Mutations in a helical minibinder directed at lactate racemase

The site on lactate racemase from Eubacteriales posed a problem of mixed chemistry. Aliphatic side chains from helices and strands lay beside loops rich in glycine and proline, which also carried a tyrosine, an aspartate and serines. A binder had to cover the nonpolar surface without stranding the polar groups around it.

Target sequence, possibly a single domain of the enzyme: MRHNVYFSIIPKKPADIAISTNGGYPLDQNMYQSVKGMTAAEAACKNGGIIIMVSNCGDGHGGEGFYQALKNCESPQSLMDEILKIPQDETKPDQWEYQIQSRILMHHKVIYVMCEEYRAMAEEMGFETASDVNEALKRALDETGSGAHIAVIPDGVSVMVEKNQCGESQEF

Starting binder sequence: GHHRSEEELRAEFKRLYREFFQKNLKERLKKHGGDPSPQERAAIAANAMVKALKQARKIVEAQ

Predicted starting complex, target first:
Amino acid sequence: MRHNVYFSIIPKKPADIAISTNGGYPLDQNMYQSVKGMTAAEAACKNGGIIIMVSNCGDGHGGEGFYQALKNCESPQSLMDEILKIPQDETKPDQWEYQIQSRILMHHKVIYVMCEEYRAMAEEMGFETASDVNEALKRALDETGSGAHIAVIPDGVSVMVEKNQCGESQEF
Amino acid sequence: GHHRSEEELRAEFKRLYREFFQKNLKERLKKHGGDPSPQERAAIAANAMVKALKQARKIVEAQ
Repeated sequence: MRHNVYFSIIPKKPADIAISTNGGYPLDQNMYQSVKGMTAAEAACKNGGIIIMVSNCGDGHGGEGFYQALKNCESPQSLMDEILKIPQDETKPDQWEYQIQSRILMHHKVIYVMCEEYRAMAEEMGFETASDVNEALKRALDETGSGAHIAVIPDGVSVMVEKNQCGESQEF
Repeated sequence: GHHRSEEELRAEFKRLYREFFQKNLKERLKKHGGDPSPQERAAIAANAMVKALKQARKIVEAQ
């Protein structure tokens, strides 16, 4: 019988900074897949807070529709506004993924710690980038203050895979 | 070697993270002798995550 592993990511007090991963290669091979681990950080982070996503993304964006939607929108809010006009039976390729991503970006600054090759591409899509996690954390602390609450989620995908709902806690 | 399942790769990443986190924590305690602040602990964890991700990738690439 598979042991059901749940991590509590809903702290007593929401974090100012949440740091997550996509569980390593191959799950961190592109930005499309990395949205999974980012939703764990979203759940732990207050609106207006900063998400640091540690994901190499060596294969780039991972979805042409996902990339084009984020690259070409004027803002995450404008992209969400467009999505809400689309009839449910006419959803676009990758729409679920860029819908989730735009929701996150409406409420959070996201700093990707990722491979050098695709940092410019990620910045086109509305992310900040950093070459190392210490740079990202320093930048986030400079913006939120030295007393910031920090949540660290070593494997953001494990939380998403093993528990269907946010807000329930189970310790491991 | 054989190709590892996604579950096995995530388990290996988590094992490496715990190992590097304990190493980084020991090094901090040796240098300063006191418990790290919450922010220092977060930095220790974040750096352990990066080390674990890099090492886990090397294992996959060696297959």

Every structure and binding outcome described here was computed, and none was measured.

In the starting model, the binder's first helix lay against target Leu27, Pro154 and Asp155. Its second helix ran from target Ser146 and Ile150, past Val133 and Thr21, to Tyr25. Each variant was made by mutating the running best, initially the starting binder, and was compared with it.

1. When R10I was introduced, the complex with the target was predicted to be about as tight as before. Binder Arg10, in the first helix, had formed a salt bridge with target Asp155, whereas isoleucine rested against target Leu27 and Val157. The nonpolar contact may have compensated for the lost charge pair. The mutation was not kept.

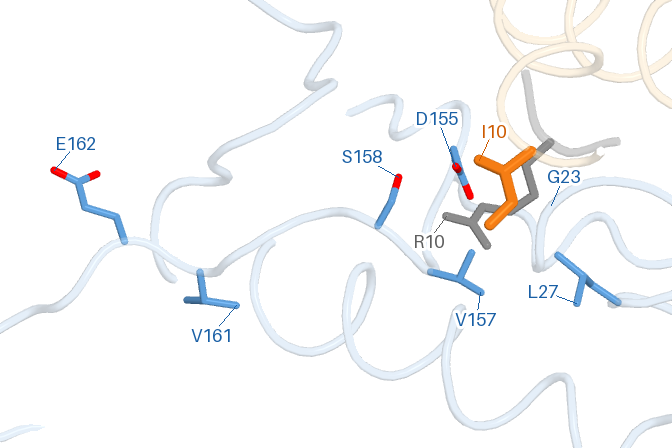
R10I near target Leu27, Asp155 and Val157, with the old side chain in gray, the new one in orange and target residues in blue. Throughout, dashed lines are the polar contacts of just the one model drawn; the discussion ignores those that don't recur across predictions.

2. When Q39Y was introduced into the running best, predicted binding held steady. Binder Gln39, in the second helix, had hydrogen-bonded to the backbone of target Ser146 and Ala148 and touched Ile150. Tyrosine instead lay against target Leu137 and Leu141, apparently an even exchange of polar anchoring for hydrophobic contact. Glutamine was retained.

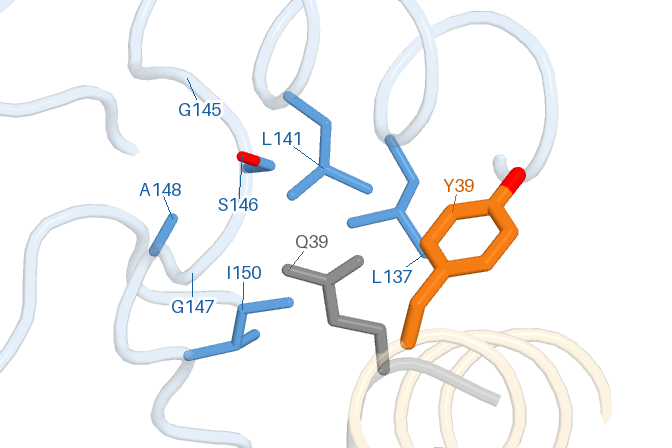
Q39Y with target Leu137, Leu141, Ser146, Ala148 and Ile150.

3. If tested, L53P would be expected to come out behind the running best. Binder Leu53 had sat against target Thr21 and Val54, while proline reached only Gly24. The binder shifted, gaining some contacts but losing others, including its Arg10 salt bridge. Proline is short and cannot donate a backbone hydrogen bond, so it probably both underfilled the site and disturbed the second helix. It was discarded.

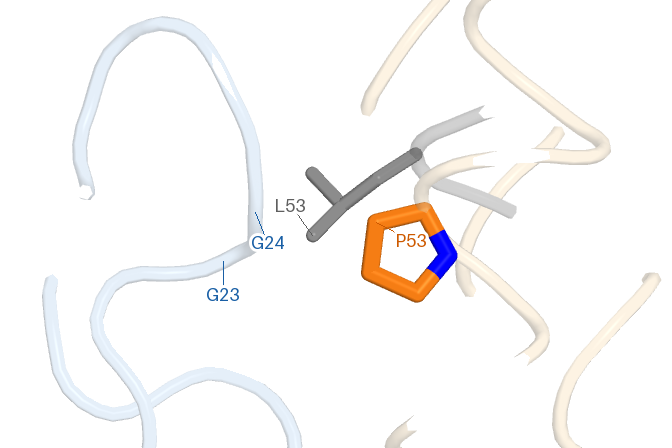
L53P beside target Gly23 and Gly24, with the old binder laid onto the new pose.

4. Swapping in E6M/Y17K gave a binder predicted to be far weaker. In the first helix, Met6 kept the glutamate's contact with target Leu27 and added Pro26, and Lys17 still touched target Pro154. Binder Phe13 and Lys14, however, lost target Asp155. Aromatic rings pack well against proline, so a flexible, charged lysine may have been a poor substitute for tyrosine, but the two mutations were not separated. Neither was kept.

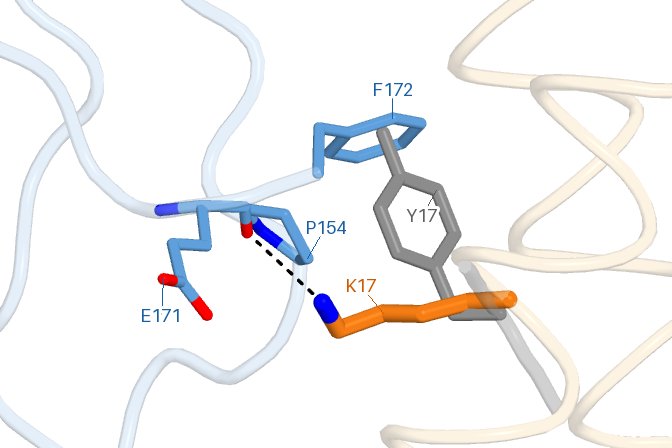
Y17K with target Pro154, Glu171 and Phe172.

5. When L53M was introduced, the modelled complex was tighter. Methionine kept the leucine's contact with target Thr21 but not with Val54, and the binder moved. Its Phe13 left target Pro154 and Asp155 for Gly24 and Tyr25, its Lys14 hydrogen-bonded to target Ser158, and its Glu6 left target Leu27. The longer, unbranched side chain may have let the helices settle more favorably. This variant became the running best.

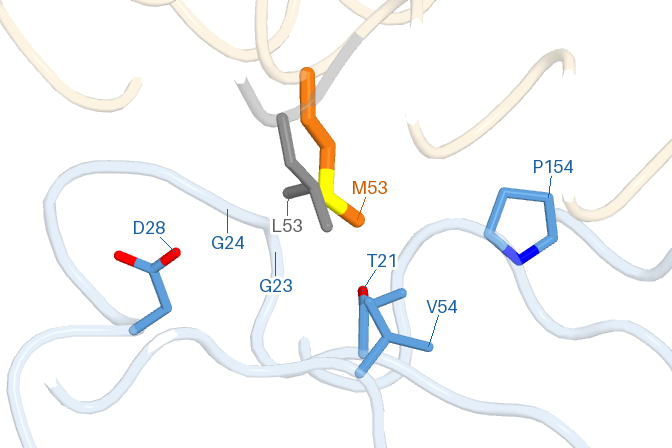
L53M among target Thr21, Gly23, Gly24 and Val54.

6. When Q22A was introduced into the running best, computed binding was essentially unchanged. Neither glutamine nor alanine at this first-helix position made lasting contact with the target, which probably explains the indifference. Elsewhere, binder Gln39 picked up target Ile150. The variant was not adopted.

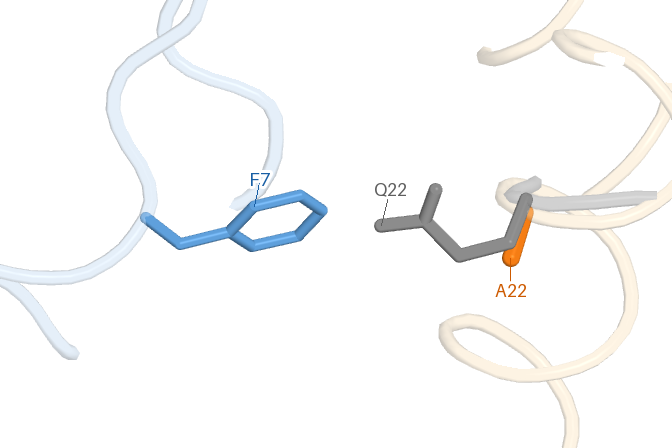
Q22A and target Phe7.

7. If tested, F21I/R41I should fall behind the running best, according to the prediction. Binder Phe21 had lain against target Val5, Phe7 and Pro154, and Arg41 in the second helix had only grazed Met1 and His3. Neither isoleucine engaged the target. The pose changed, bringing binder Leu9 onto target Pro26 and Leu27 but breaking the hydrogen bond from binder Tyr17 to the target Pro154 backbone. Loss of the ring or the modest helix preference of isoleucine could have contributed. The pair was dropped.

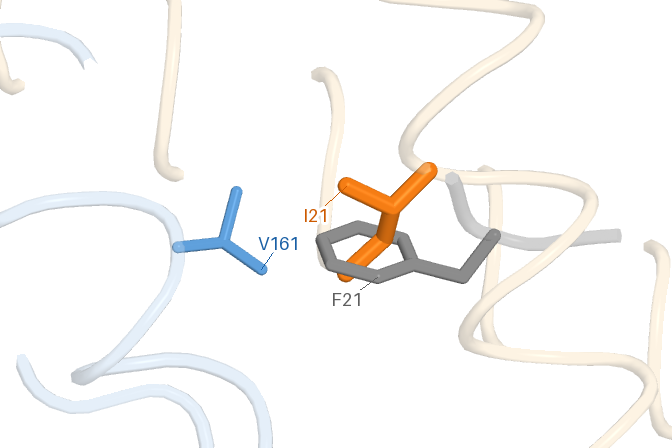
F21I and target Val161, with the old binder laid onto the new pose.

8. Swapping in F13N/Q22A gave a binder predicted to be stronger. Binder Phe13 had rested on target Gly24 and Tyr25. Asparagine still touched Tyr25 and also hydrogen-bonded to its backbone, while Ala22 remained out of contact. Binder Tyr17 and Met53 both gained target Gly23, and binder Met49 exchanged target Val54 for Val152. Because Q22A alone had been neutral, F13N probably supplied the gain, a small amide satisfying the loop backbone as a phenyl ring could not. Both mutations joined L53M in the running best.

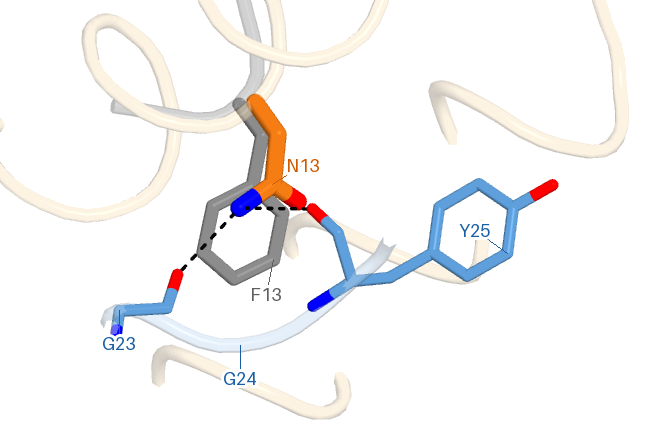
F13N against target Gly23, Gly24 and Tyr25.

9. When R10E was introduced, the complex was predicted to be no different in strength. By this stage binder Arg10 lay against target Pro26 and Leu27, and glutamate did the same. Tolerance of a charge reversal suggested that the aliphatic stem made the useful contact. Arginine stayed.

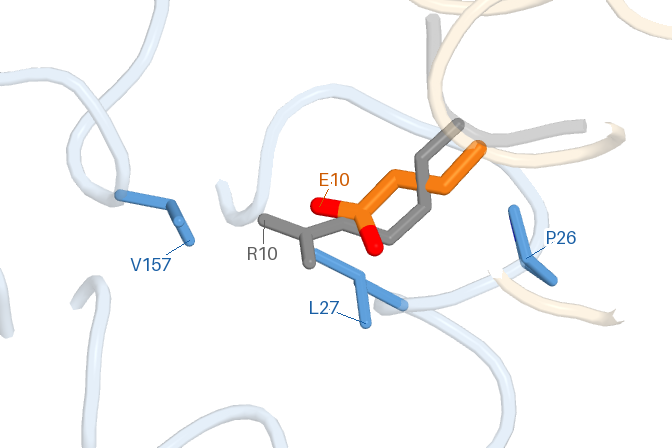
R10E with target Pro26, Leu27 and Val157.

10. When L9Y/R41F was introduced into the running best, modelled binding stayed level. Tyrosine gave up the contact of binder Leu9 with target Pro26, while phenylalanine reached target His3 and Val5 from a previously unengaged position. Binder Ala45 also lost target Val152. These changes may have cancelled, or each may have mattered little. Neither mutation was carried forward.

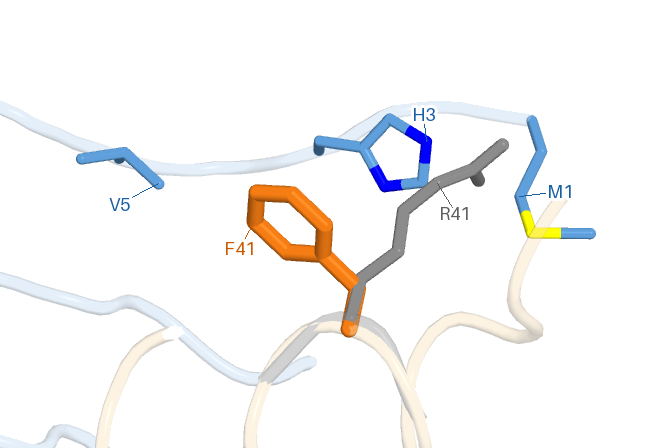
R41F with target Met1, His3 and Val5.

11. If tested, R18H/L29I would be expected to match the running best. Binder Arg18 had only brushed target Phe7 and Ser158, whereas histidine hydrogen-bonded to Asp155. Position 29, also in the first helix, stayed clear of the target, and binder Met53 lost target Gly23. The new bond brought no net benefit, perhaps because water serves an exposed aspartate about equally well. The pair was set aside.

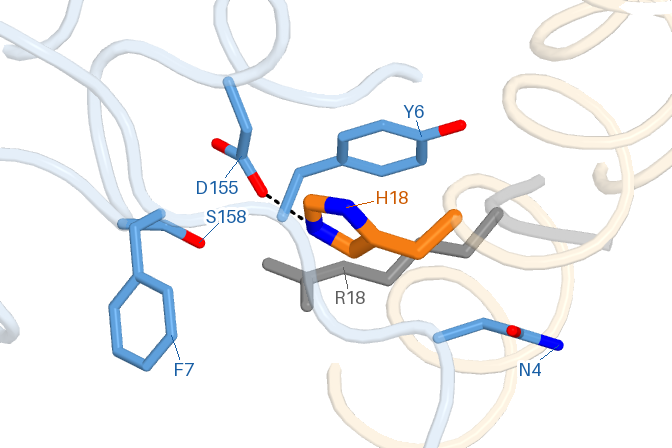
R18H with target Phe7, Asp155 and Ser158.

12. Swapping in Y17Q/F21R gave a much weaker binder in the prediction, with no reliable placement on the target. Binder Tyr17 had touched target Gly23 and Pro154 and hydrogen-bonded to the Pro154 backbone, and binder Phe21 had covered the same proline. Replacing both rings with flexible polar chains probably removed that nonpolar cover. The share of each mutation was unknown, and neither was kept.

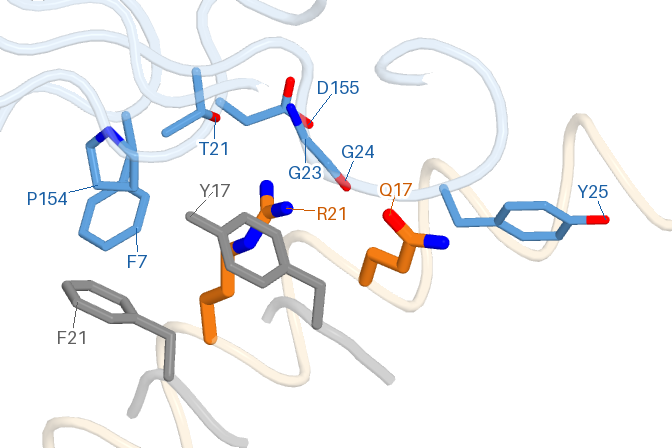
Y17Q/F21R near target Phe7, Gly23 and Pro154, with the variant laid onto the earlier design's pose.

13. When M49W/R57L was introduced, the complex was predicted to be far weaker, and its geometry was too uncertain to assign contacts. In the second helix, Met49 had fitted among target Thr21, Val152 and Pro154, and Arg57 had lain against target Tyr25. A rigid indole may have been too bulky for the methionine's space, and leucine may have served the tyrosine less well than the long arginine chain. Either or both could have been responsible, and both were discarded.

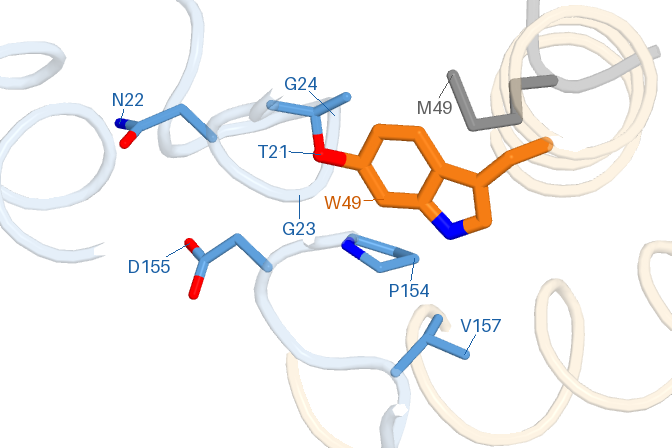
M49W near target Thr21, Gly23 and Pro154.

14. When R41M was introduced into the running best, predicted binding held steady. Neither side chain at binder position 41 stayed in touch with the target, so the added hydrophobicity apparently found no partner. Binder Met49 lost target Thr21 without evident cost. Arginine was retained.

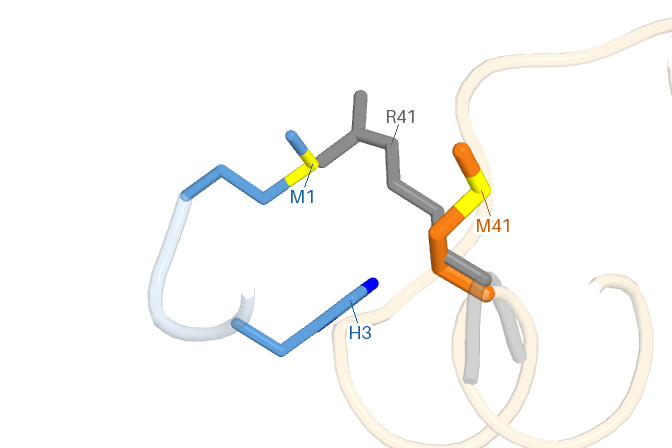
R41M with target Met1 and His3.

15. If tested, L29I/R41L would be expected to finish level with the running best. Both binder positions lacked stable target contacts before and after mutation, consistent with their lying outside the working interface. The running best was unchanged.

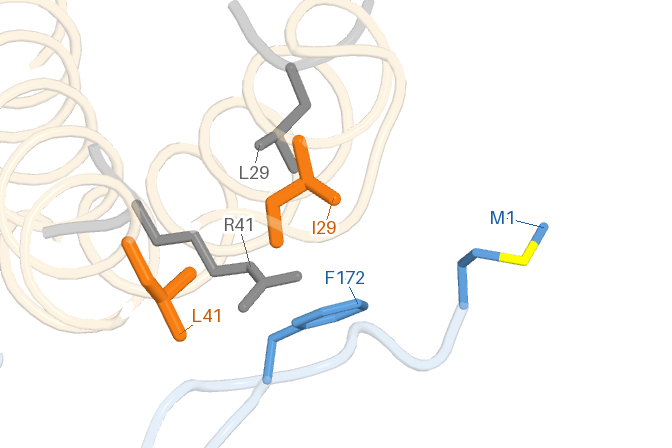
L29I/R41L with target Met1 and Phe172.

16. Swapping in K14N left the binder predicted to bind much like the running best. Binder Lys14 had hydrogen-bonded to target Ser158, and the shorter asparagine bonded to Asp155 instead. This loop seemingly accepted either polar partner without requiring a positive charge. Lysine stayed.

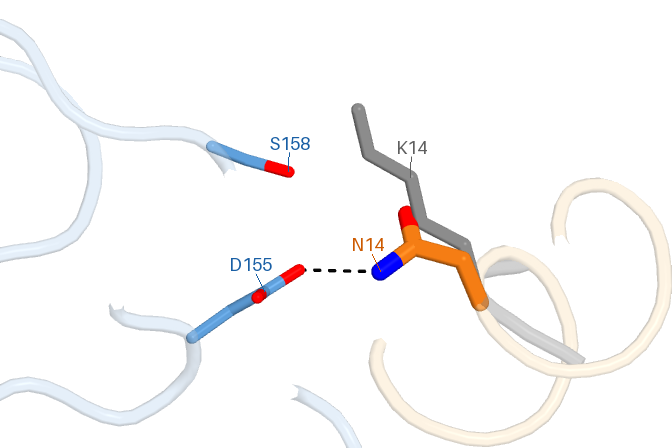
K14N with target Asp155 and Ser158.

17. When Q39R/E61K was introduced, the computed complex was about equally tight. Arginine kept the contact of binder Gln39 with target Leu141 but lost its hydrogen bond to the Ser146 backbone. At the end of the second helix, Lys61 touched target Tyr25 as the glutamate had. Both positions appeared tolerant of a change in charge, and neither mutation was adopted.

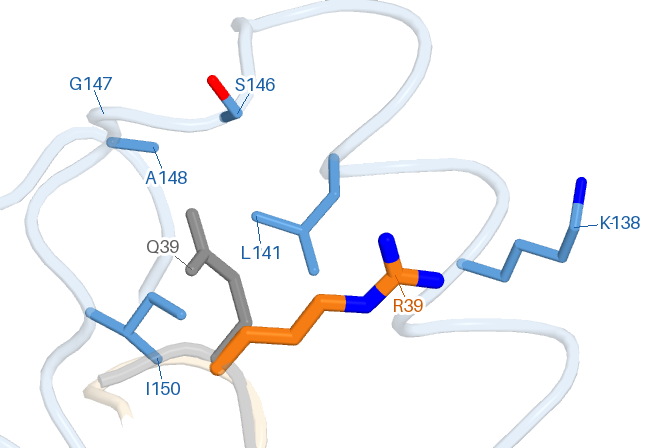
Q39R with target Leu141, Ser146 and Ile150.

18. When R10K/R18M was introduced into the running best, binding was predicted to stay the same. Binder Lys10 preserved the contacts with target Pro26 and Leu27, again pointing to the stem. Binder Met18 merely skimmed target Pro154 and Asp155, engaging as little as the arginine had, and binder Met53 lost target Gly23. The pair was not kept.

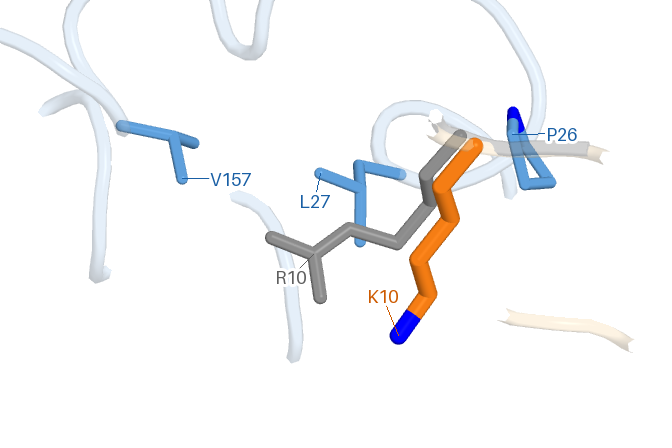
R10K beside target Pro26, Leu27 and Val157.

19. If tested, R10K/F21I should come out level with the running best, according to the model. Binder Lys10 again rested on target Pro26 and Leu27, while Ile21 barely reached the target Pro154 that phenylalanine had covered. Binder Ala45 lost target Val152, and binder Met49 lost target Thr21. The ring at position 21 thus seemed dispensable in this background, and the contacts did not settle why F21I/R41I had fared worse in the earlier one. Neither mutation was adopted.

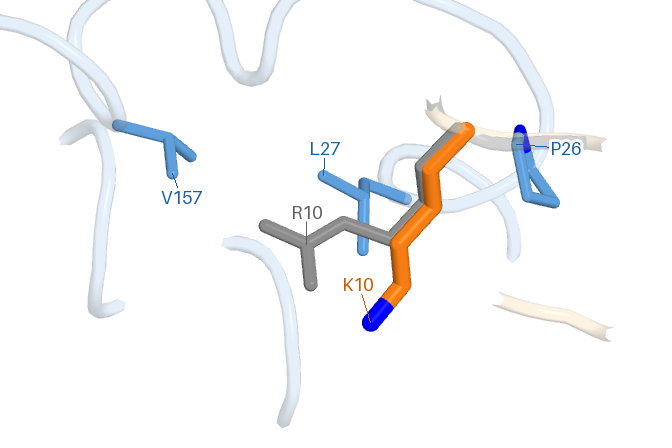
R10K with target Pro26, Leu27 and Val157.

The best design overall was variant 8, carrying F13N/Q22A/L53M. Its interface was modelled with confidence, and its predicted binding was far better than that of the starting binder.

Final binder sequence: GHHRSEEELRAENKRLYREFFAKNLKERLKKHGGDPSPQERAAIAANAMVKAMKQARKIVEAQ

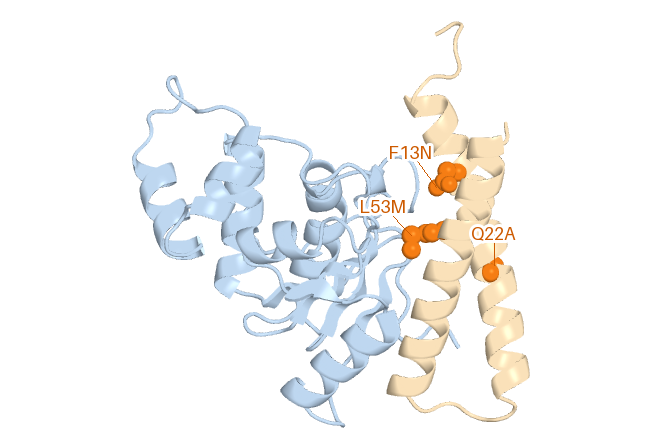
The final complex, with the target in pale blue, the binder in pale orange and the side chains that differ from the start as orange spheres.

The predictions favored a binder that fitted closely around the target loop from Thr21 to Tyr25. At binder position 53 they preferred flexible methionine, which in the final model touched target Thr21, Gly23, Gly24 and Val54. At position 13 they pointed to a small amide able to hydrogen-bond to the target Tyr25 backbone.

They also supported keeping binder Tyr17 on target Pro154, Met49 among target Thr21, Val152 and Pro154, and Arg57 on target Tyr25, although these were only mutated in pairs. Binder Ala42, Ala45, Ala46 and Val50 covered target Ile150, Val152 and Val133, and binder Asn47 hydrogen-bonded to target Asn134, but no alternatives were tried there. Binder positions 10, 14, 18, 39 and 61 tolerated varied chemistry, and added contacts at the margins brought no predicted gain.

The predictions argued against proline at position 53 and, less specifically, against the combinations that put a polar chain in place of Tyr17, paired tryptophan at 49 with leucine at 57, or placed isoleucine at both 21 and 41.